# Side-chain replacements in a minibinder against a bacteriocin-protection protein

The target was a bacterial bacteriocin-protection protein.

Target sequence: MKTLHVETRRLWRDWLGEHHATDDEIWLIFFKTHTEERSVDYGEAVEEALCFGWIDSLIKRIDADRYARKFTPRRAGSVWSETNKKRAEQAIAAGLMTGSGLIFVSEAKASGEWDQQRQRPSMSTDTLPQELQEALAAQPEAAEMFHALAPTYQKQYILWIATAKRPETRTRRTAEAVEKLKRGERLGLK

Starting binder sequence: MTEEELEQIEDTAEILKEEFGIDVSVEELIELKEKSEKTGMPAEDVVSILSQPGGKEKIMERLKNI

Structure prediction before any mutation:
């Protein structure tokens, strides 16, 4: 179990900035309220995690004075609370949101998860990375296979391509995605 | 379910109540985890949503028909 204790939001953001793209989890240690010991504020910790496309999940008791929360990258189909939508909006307004976090905000808006007014969830071509849109337009067989996938599986392709930081990587992942679609294969562990 | 998994769920319920003021039973957490697995919702999202104001009601509504 890899753990981290930080007293401030800034120290937590520093860790995320350095590790968010390469690590797959961290357990953030919090001192319980009765101890009066300092830990990063939970709400601020979640806000910074959202900036990098991470989210809190599991809780574990450490001892009488401490607990831990597991932070991991968000997954396709993640559900958004009203509080986390507000945190993401605040982070965007403050200039703290990164491209890695913004991808998941855009996903939630496209799927209807972000808008609580009844709107039809959409996996329209407007939500696809440009590289994938162009590739599917050029290859009708792959497009048919893609649109036949359940939304969860469509999102896996979208996120896999959209999370690539370099254009060359997005191009390579798009080409692989098209070939898998034409063979009737799923994206597997990406 | 393993004894380790049950301990994890018990820890979650305890901390949610003590530090977050969220009242959710062990039985409710087990049910929510099982239902989330059937829908393709990542099971780890259940705890994250539960930790937010109004989160219990949101997750219960989302999974009510599972």
């Amino acid at each position: 179990m890899k753990t981290l204790h930080v007293e401030t939001r800034r120290l937590w953001r520093d860790w995320l900035g350095e590790h968010h793209a390469t690590d797959d989890e961290i357990w953030l240690i919090f001192f319980k309220t009765h101890t009066e010991e300092r830990s990063v504020d939970y709400g601020e910790a979640v806000e910074e995690a959202l900036c990098f496309g991470w989210i809190d999940s599991l809780i574990k008791r450490i001892d009488a004075d401490r607990y831990a929360r597991k932070f991991t990258p968000r997954r396709a189909g993640s559900v958004w609370s009203e509080t986390n939508k507000k945190r993401a909006e605040q982070a965007i307004a403050a200039g703290l949101m990164t491209g890695s976090g913004l991808i998941f905000v855009s996903e939630a808006k496209a799927s209807g998860e972000w808008d609580q007014q009844r709107q039809r969830p959409s996996m329209s071509t407007d939500t696809l990375p440009q590289e994938l849109q162009e590739a599917l337009a050029a290859q009708p067989e792959a497009a048919e296979m893609f649109h036949a996938l359940a939304p969860t599986y469509q999102k896996q392709y979208i996120l896999w391509i959209a999370t690539a930081k370099r254009p060359e990587t997005r191009t390579r992942r798009t080409a692989e995605a098209v070939e898998k679609l034409k063979r009737g294969e799923r994206l597997g562990l990406k | 379910m393993t004894e380790e998994e049950l301990e994890q769920i018990e820890d979650t319920a305890e901390i949610l109540k003590e530090e977050f003021g969220i009242d959710v039973s062990v039985e409710e957490l087990i049910e929510l985890k099982e239902k989330s697995e059937k829908t393709g919702m990542p099971a780890e999202d259940v705890v994250s949503i539960l930790s937010q104001p109004g989160g219990k009601e949101k997750i219960m509504e989302r999974l009510k028909n599972i």

All structures and binding outcomes described here were predicted by computation, and none was measured.

## Helices 3 and 4 and the target's charged side chains

When E44→G was introduced into the starting binder, the predicted complex was weaker. Binder E44, in helix 3, had rested against target S57 and formed a salt bridge with target R75, whereas glycine only grazed target D56 and S57. The binder shifted, bringing its G40 into a backbone hydrogen bond with target V79 and its P42 against target I55 and S78. These gains apparently did not make up for the missing side chain, and glycine may also have loosened the helix. The starting design remained the current lead.

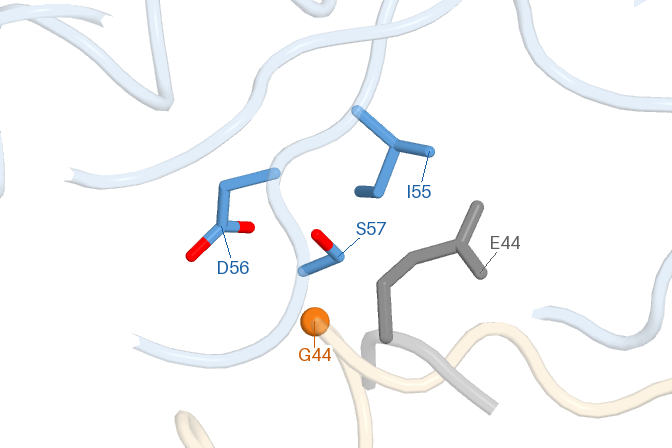
E44→G near target I55, D56 and S57, with the old binder laid onto the new pose, the old side chain in gray, the new one in orange and target residues in blue. These views use one predicted model apiece and draw its polar contacts as dashes; a bond that most other predictions lack is treated as absent in the text.

R62→I in the binder was expected to leave affinity for the target about where it was. The helix 4 arginine had touched target V79 and paired with target E113, while isoleucine found no lasting partner. The pose moved, and binder D11 lost its hydrogen bond to the backbone of target R61. The contacts did not explain why these losses cost so little. The replacement was not kept.

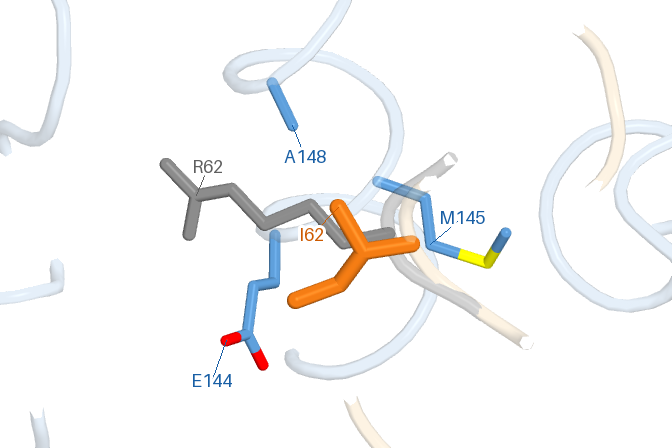
R62→I with target E144, M145 and A148, the old binder superimposed on the new pose.

## Helix 1, helix 3 and the loop that follows

Binding was next examined for the E19→R candidate, and the prediction was a large loss relative to the current lead. Binder E19, in helix 1, had lain against target K32 and Y67 and made hydrogen bonds to both the backbone and the side chain of target T33. With arginine, the binder could not be placed reliably, so no new contacts could be read. A likely reason was that a carboxylate accepts hydrogen bonds that arginine cannot, and arginine would also bring a positive charge toward target K32.

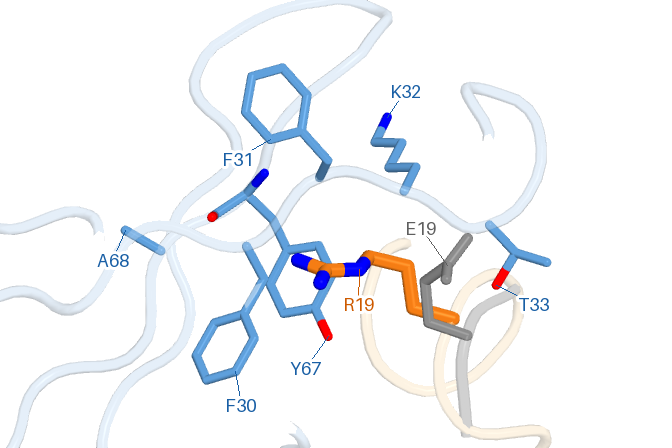
The E19→R variant laid onto the earlier pose, with target F30, F31, K32, T33, Y67 and A68.

Next came F20→L with I49→Q, a pair that tended to leave predicted binding alone. Binder F20, in helix 1, had nestled against target Y42 and Y67, but leucine only brushed target R69. In helix 3, binder I49 had leaned on target V79, and glutamine made only glancing contact with target V79, W80 and S81. In the shifted pose, binder D45 gained a hydrogen bond to target S78, while binder D11 lost its bond to the target R61 backbone. The rearrangement may have offset the lost packing, but the two replacements could not be judged separately. Neither was carried forward.

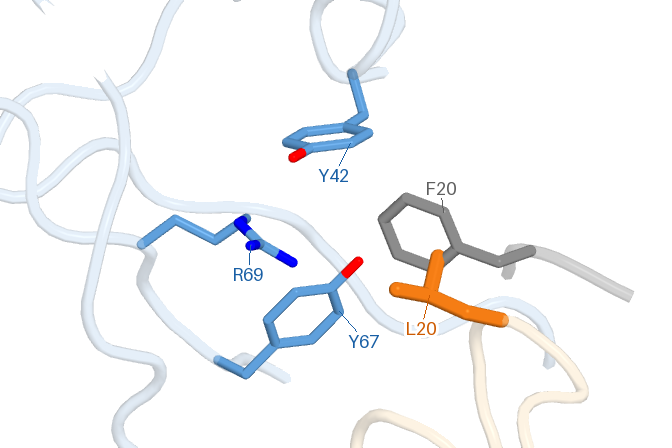
F20→L beside target Y42, Y67 and R69.

With P53→L in place, the modelled complex was weaker. This binder position, in the loop after helix 3, made only faint contact with target T83 as either residue. The pose changed, and binder Q52 even gained hydrogen bonds to target S81 and N84, so the contacts did not account for the loss. Proline restricts the backbone and may have held the loop in a useful shape.

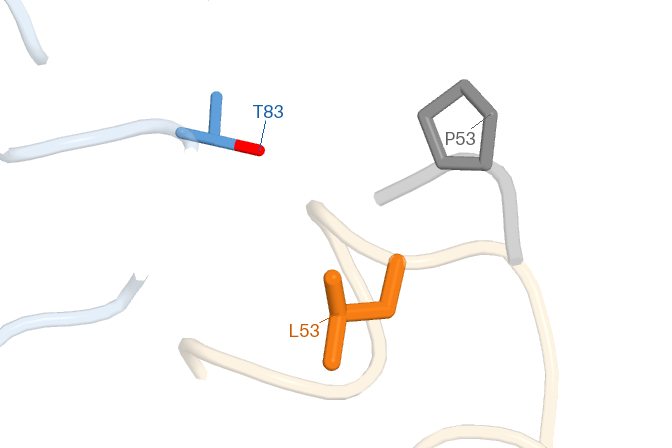
P53→L near target T83, with the old binder overlaid on the new pose.

E44→L in the binder was expected to lower affinity. Leucine preserved the packing against target S57 but could not form the salt bridge to target R75, and binder V47 lost its contact with target I59. Since glycine and leucine both fell short, the glutamate's charge probably contributed something in this lead that bulk alone could not supply.

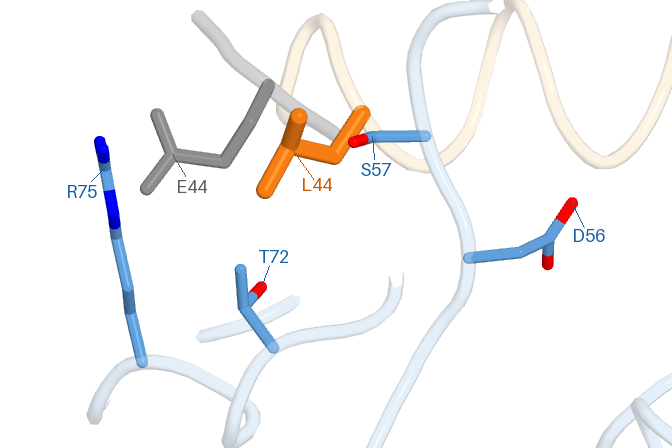
E44→L among target D56, S57, T72 and R75.

For the F20→T candidate, computed binding showed a loss relative to the current lead. Threonine kept no stable contact where the binder's phenyl ring had met target Y42 and Y67. The binder moved, and its D11 no longer lay against target R61. A short, branched side chain probably could not reach across this gap, and threonine is also a poorer helix former than the leucine tolerated in the earlier pair.

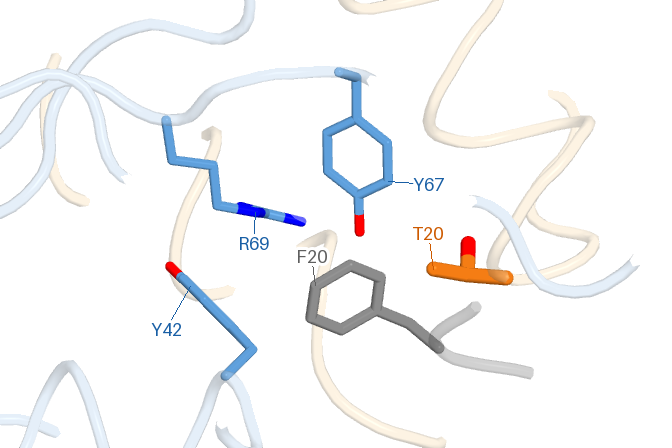
F20→T with target Y42, Y67 and R69.

## Helix 1 along the target strand

The next replacement was D11→L, which tended to worsen predicted binding. Binder D11, in helix 1, had both touched target R61 and hydrogen bonded to its backbone. Leucine retained the packing, but its side chain had no way to make that bond. No new contact appeared in exchange, which may explain the loss.

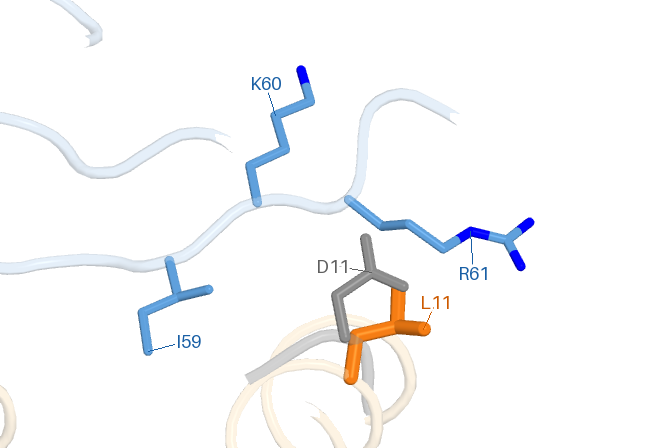
D11→L alongside target I59, K60 and R61.

When D11→M was introduced instead, the predicted complex was about as tight as the current lead's. Methionine likewise lay against target R61 without the backbone bond. This time the pose shifted, adding contacts from binder I15 to target R61 and from binder F20 to target R69. The extra packing may have compensated, which suggested that the hydrogen bond was dispensable. The lead kept D11.

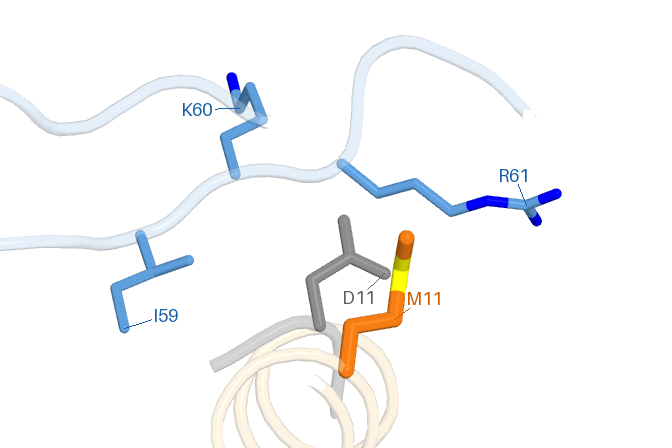
D11→M alongside target I59, K60 and R61.

## From helix 3 through the loop to helix 4

I49→A and R62→F together in the binder were expected to lower affinity. Both original side chains had rested on target V79, and the arginine had also formed a salt bridge with target E113. Neither new residue held a consistent contact, and the pose moved. Removing both contacts with target V79 at once was a plausible cause, although the share of each replacement was unknown.

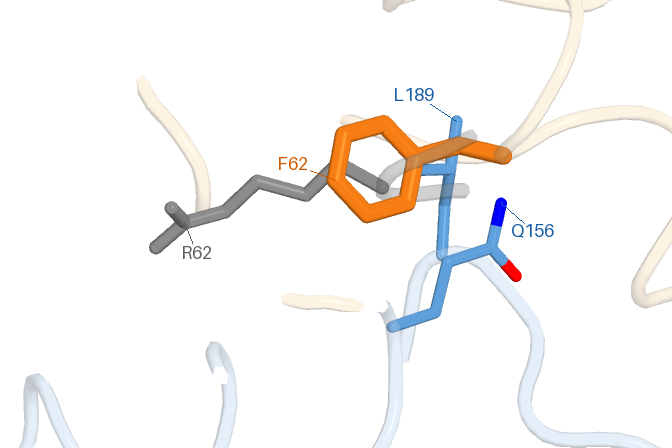
R62→F with target Q156 and L189, the old binder laid onto the new pose.

Binding was then examined for the candidate combining Q52→R and K58→E, and the prediction was a gain over the current lead. In the binder's loop, Q52 had hydrogen bonded to target Y42 and R87. Arginine bonded to target Y42 and N84, lay against target V46 and T83, and formed a salt bridge with target D56, though it sat near the like charge of target R87. In helix 4, binder K58 had lacked a stable partner. Glutamate there met target S81 and E82 and hydrogen bonded to the E82 backbone, despite that residue's negative charge.

Elsewhere, binder I15 gained packing with target R61, binder D45 with target V79, and binder R62 bonded to the target W80 backbone. Binder D11 lost its bond to the target R61 backbone. The broader contact presumably outweighed the charge repulsions, but neither replacement could be credited alone. Both were carried into the new lead.

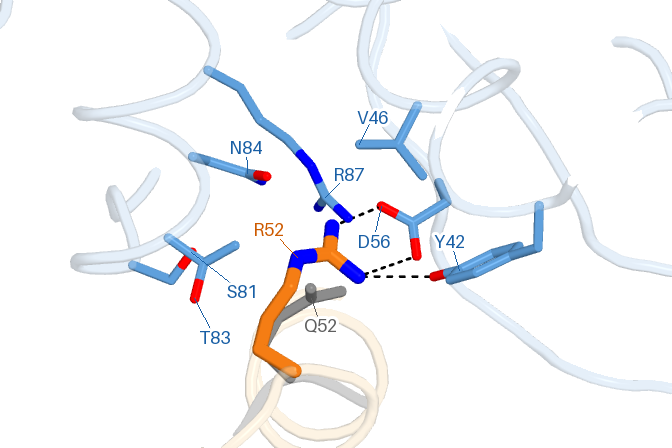
Q52→R among target Y42, V46, D56, S81, T83, N84 and R87.

On that lead came R62→L, which tended to weaken modelled binding. The binder's arginine had engaged target V79, the W80 backbone and E113, while leucine touched only target R118. As the pose shifted, the recently gained packing of binder I15 and D45 disappeared, although D45 picked up a hydrogen bond to target S78. Isoleucine had been tolerated here in the starting design, so the arginine may have mattered more once it also bonded to target W80. It was retained.

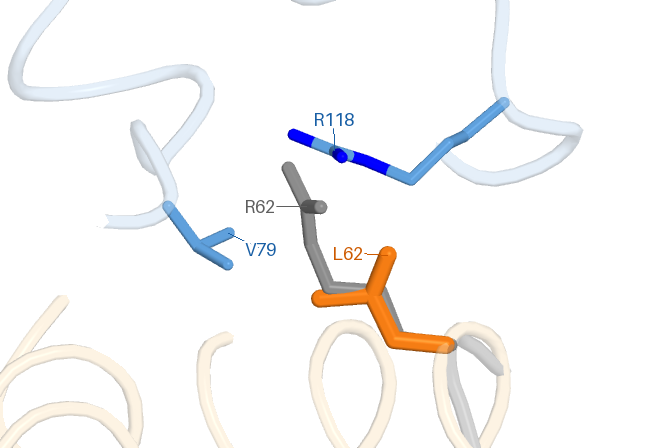
R62→L near target V79 and R118, with the old binder superimposed on the new pose.

When R52→D was introduced, the predicted complex was tighter. Aspartate in the binder's loop gave up the arginine's contacts with target Y42, V46, D56 and N84, stayed against target T83, and formed a salt bridge with target R87. Also lost were the packing of binder I15 with target R61, that of binder I49 with target V79, and a hydrogen bond from binder S48 to the target D56 backbone. Turning repulsion from target R87 into attraction seemed to be worth more than all of these. This candidate became the current lead, with binder E58 still in place.

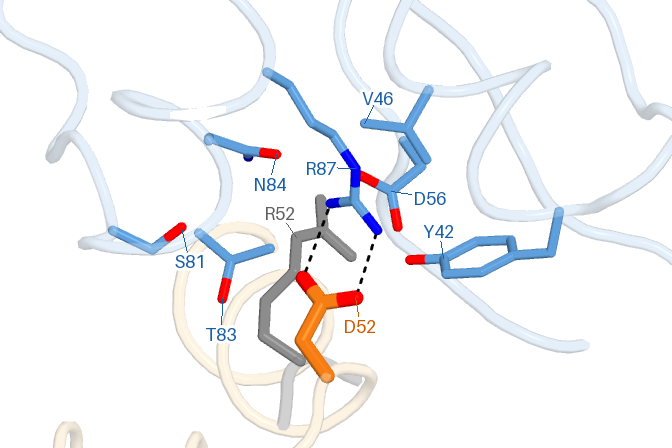
R52→D among target Y42, V46, D56, S81, T83, N84 and R87.

## Helices 3 and 1 against the target's strands

A43→Y in the binder was expected to raise affinity. The helix 3 alanine had made no sustained contact, whereas tyrosine reached target L58, and binder V47 joined it there. In exchange, binder M41 left target V79, binder D45 lost its hydrogen bond to the V79 backbone, and binder E44 lost its salt bridge to target R75. Covering the nonpolar leucine with a large ring probably more than repaid those losses. Y43 was carried forward.

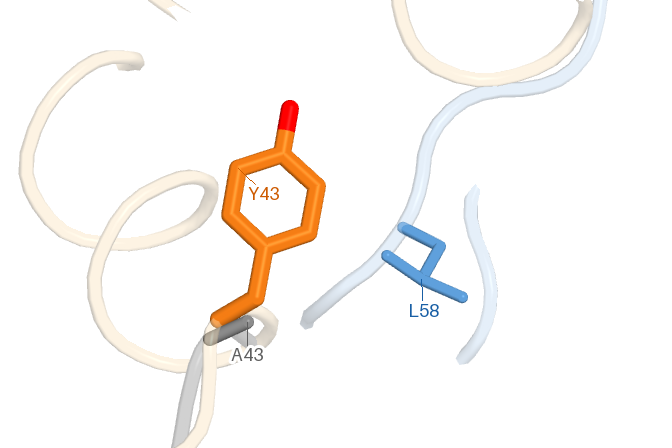
A43→Y beside target L58.

For the D11→V candidate, predicted binding was on a par with the current lead. In this lead, binder D11 lay against target K60 and R61 and again bonded to the R61 backbone. Valine kept the packing and dropped the bond, further evidence that the bond was optional. The contacts did not clearly explain why leucine had fared worse in the earlier background. Valine was not adopted.

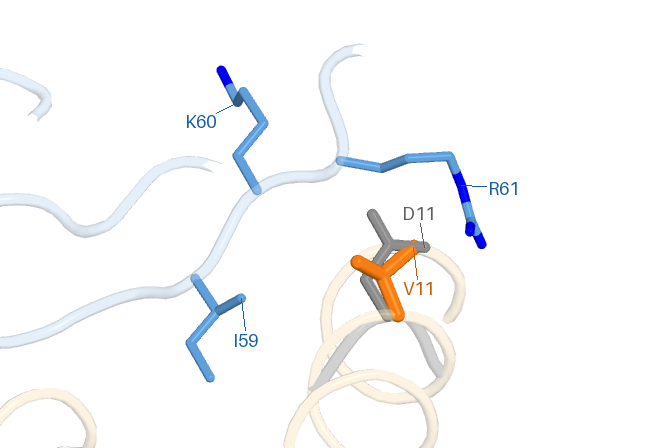
D11→V with target I59, K60 and R61, the old binder overlaid on the new pose.

Another replacement, F20→Q, tended to leave computed binding unchanged. The binder traded ring packing against target Y42 and Y67 for a hydrogen bond to target R69. Glutamine, like leucine and unlike threonine, still reached the target, so length may have mattered more here than aromatic character. The lead kept F20.

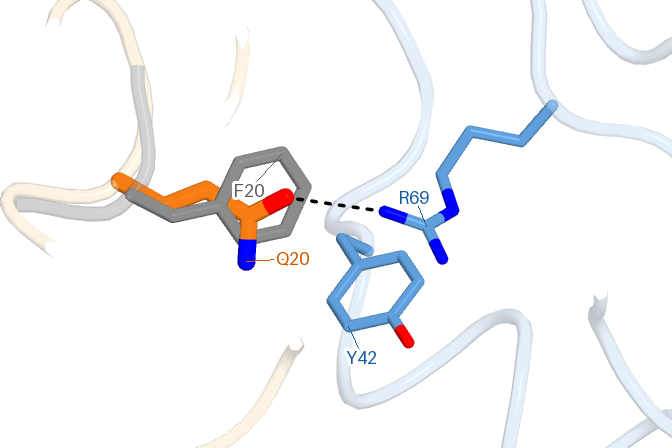
F20→Q near target Y42 and R69, with the old binder laid onto the new pose.

## The whole interface

The best design of the series carried A43→Y, Q52→D and K58→E. It was predicted to bind far better than the starting design, and its interface was modelled with confidence.

Final binder sequence: MTEEELEQIEDTAEILKEEFGIDVSVEELIELKEKSEKTGMPYEDVVSILSDPGGKEEIMERLKNI

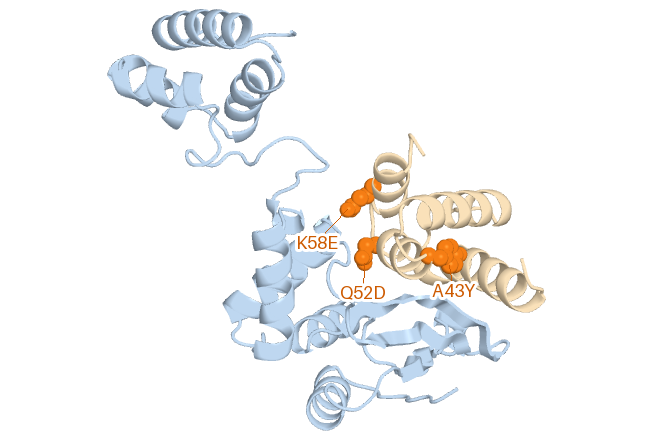
The final complex, with the target in pale blue, the binder in pale orange and the side chains that differ from the start as orange spheres.

The predictions favored a binder that covered the target's nonpolar strand residues. A large ring at binder position 43 met target L58, while binder I15, L16 and V47, which were never varied, gathered on target I59. Around this patch, the predictions favored glutamate at binder position 19 for target T33, aspartate at 52 for target R87, and arginine at 62 for target W80 and E113. Binder E58 reached the target E82 backbone, though its own contribution was never isolated. Binder position 20 appeared to need a side chain long enough to reach the target, and position 11 accepted aspartate, methionine or valine.

The predictions argued most strongly against arginine at binder position 19. They also disfavored glycine or leucine at 44, threonine at 20, and leucine at 11, 53 or 62. Near target R87, they preferred a complementary negative charge to a positive side chain with more extensive contacts.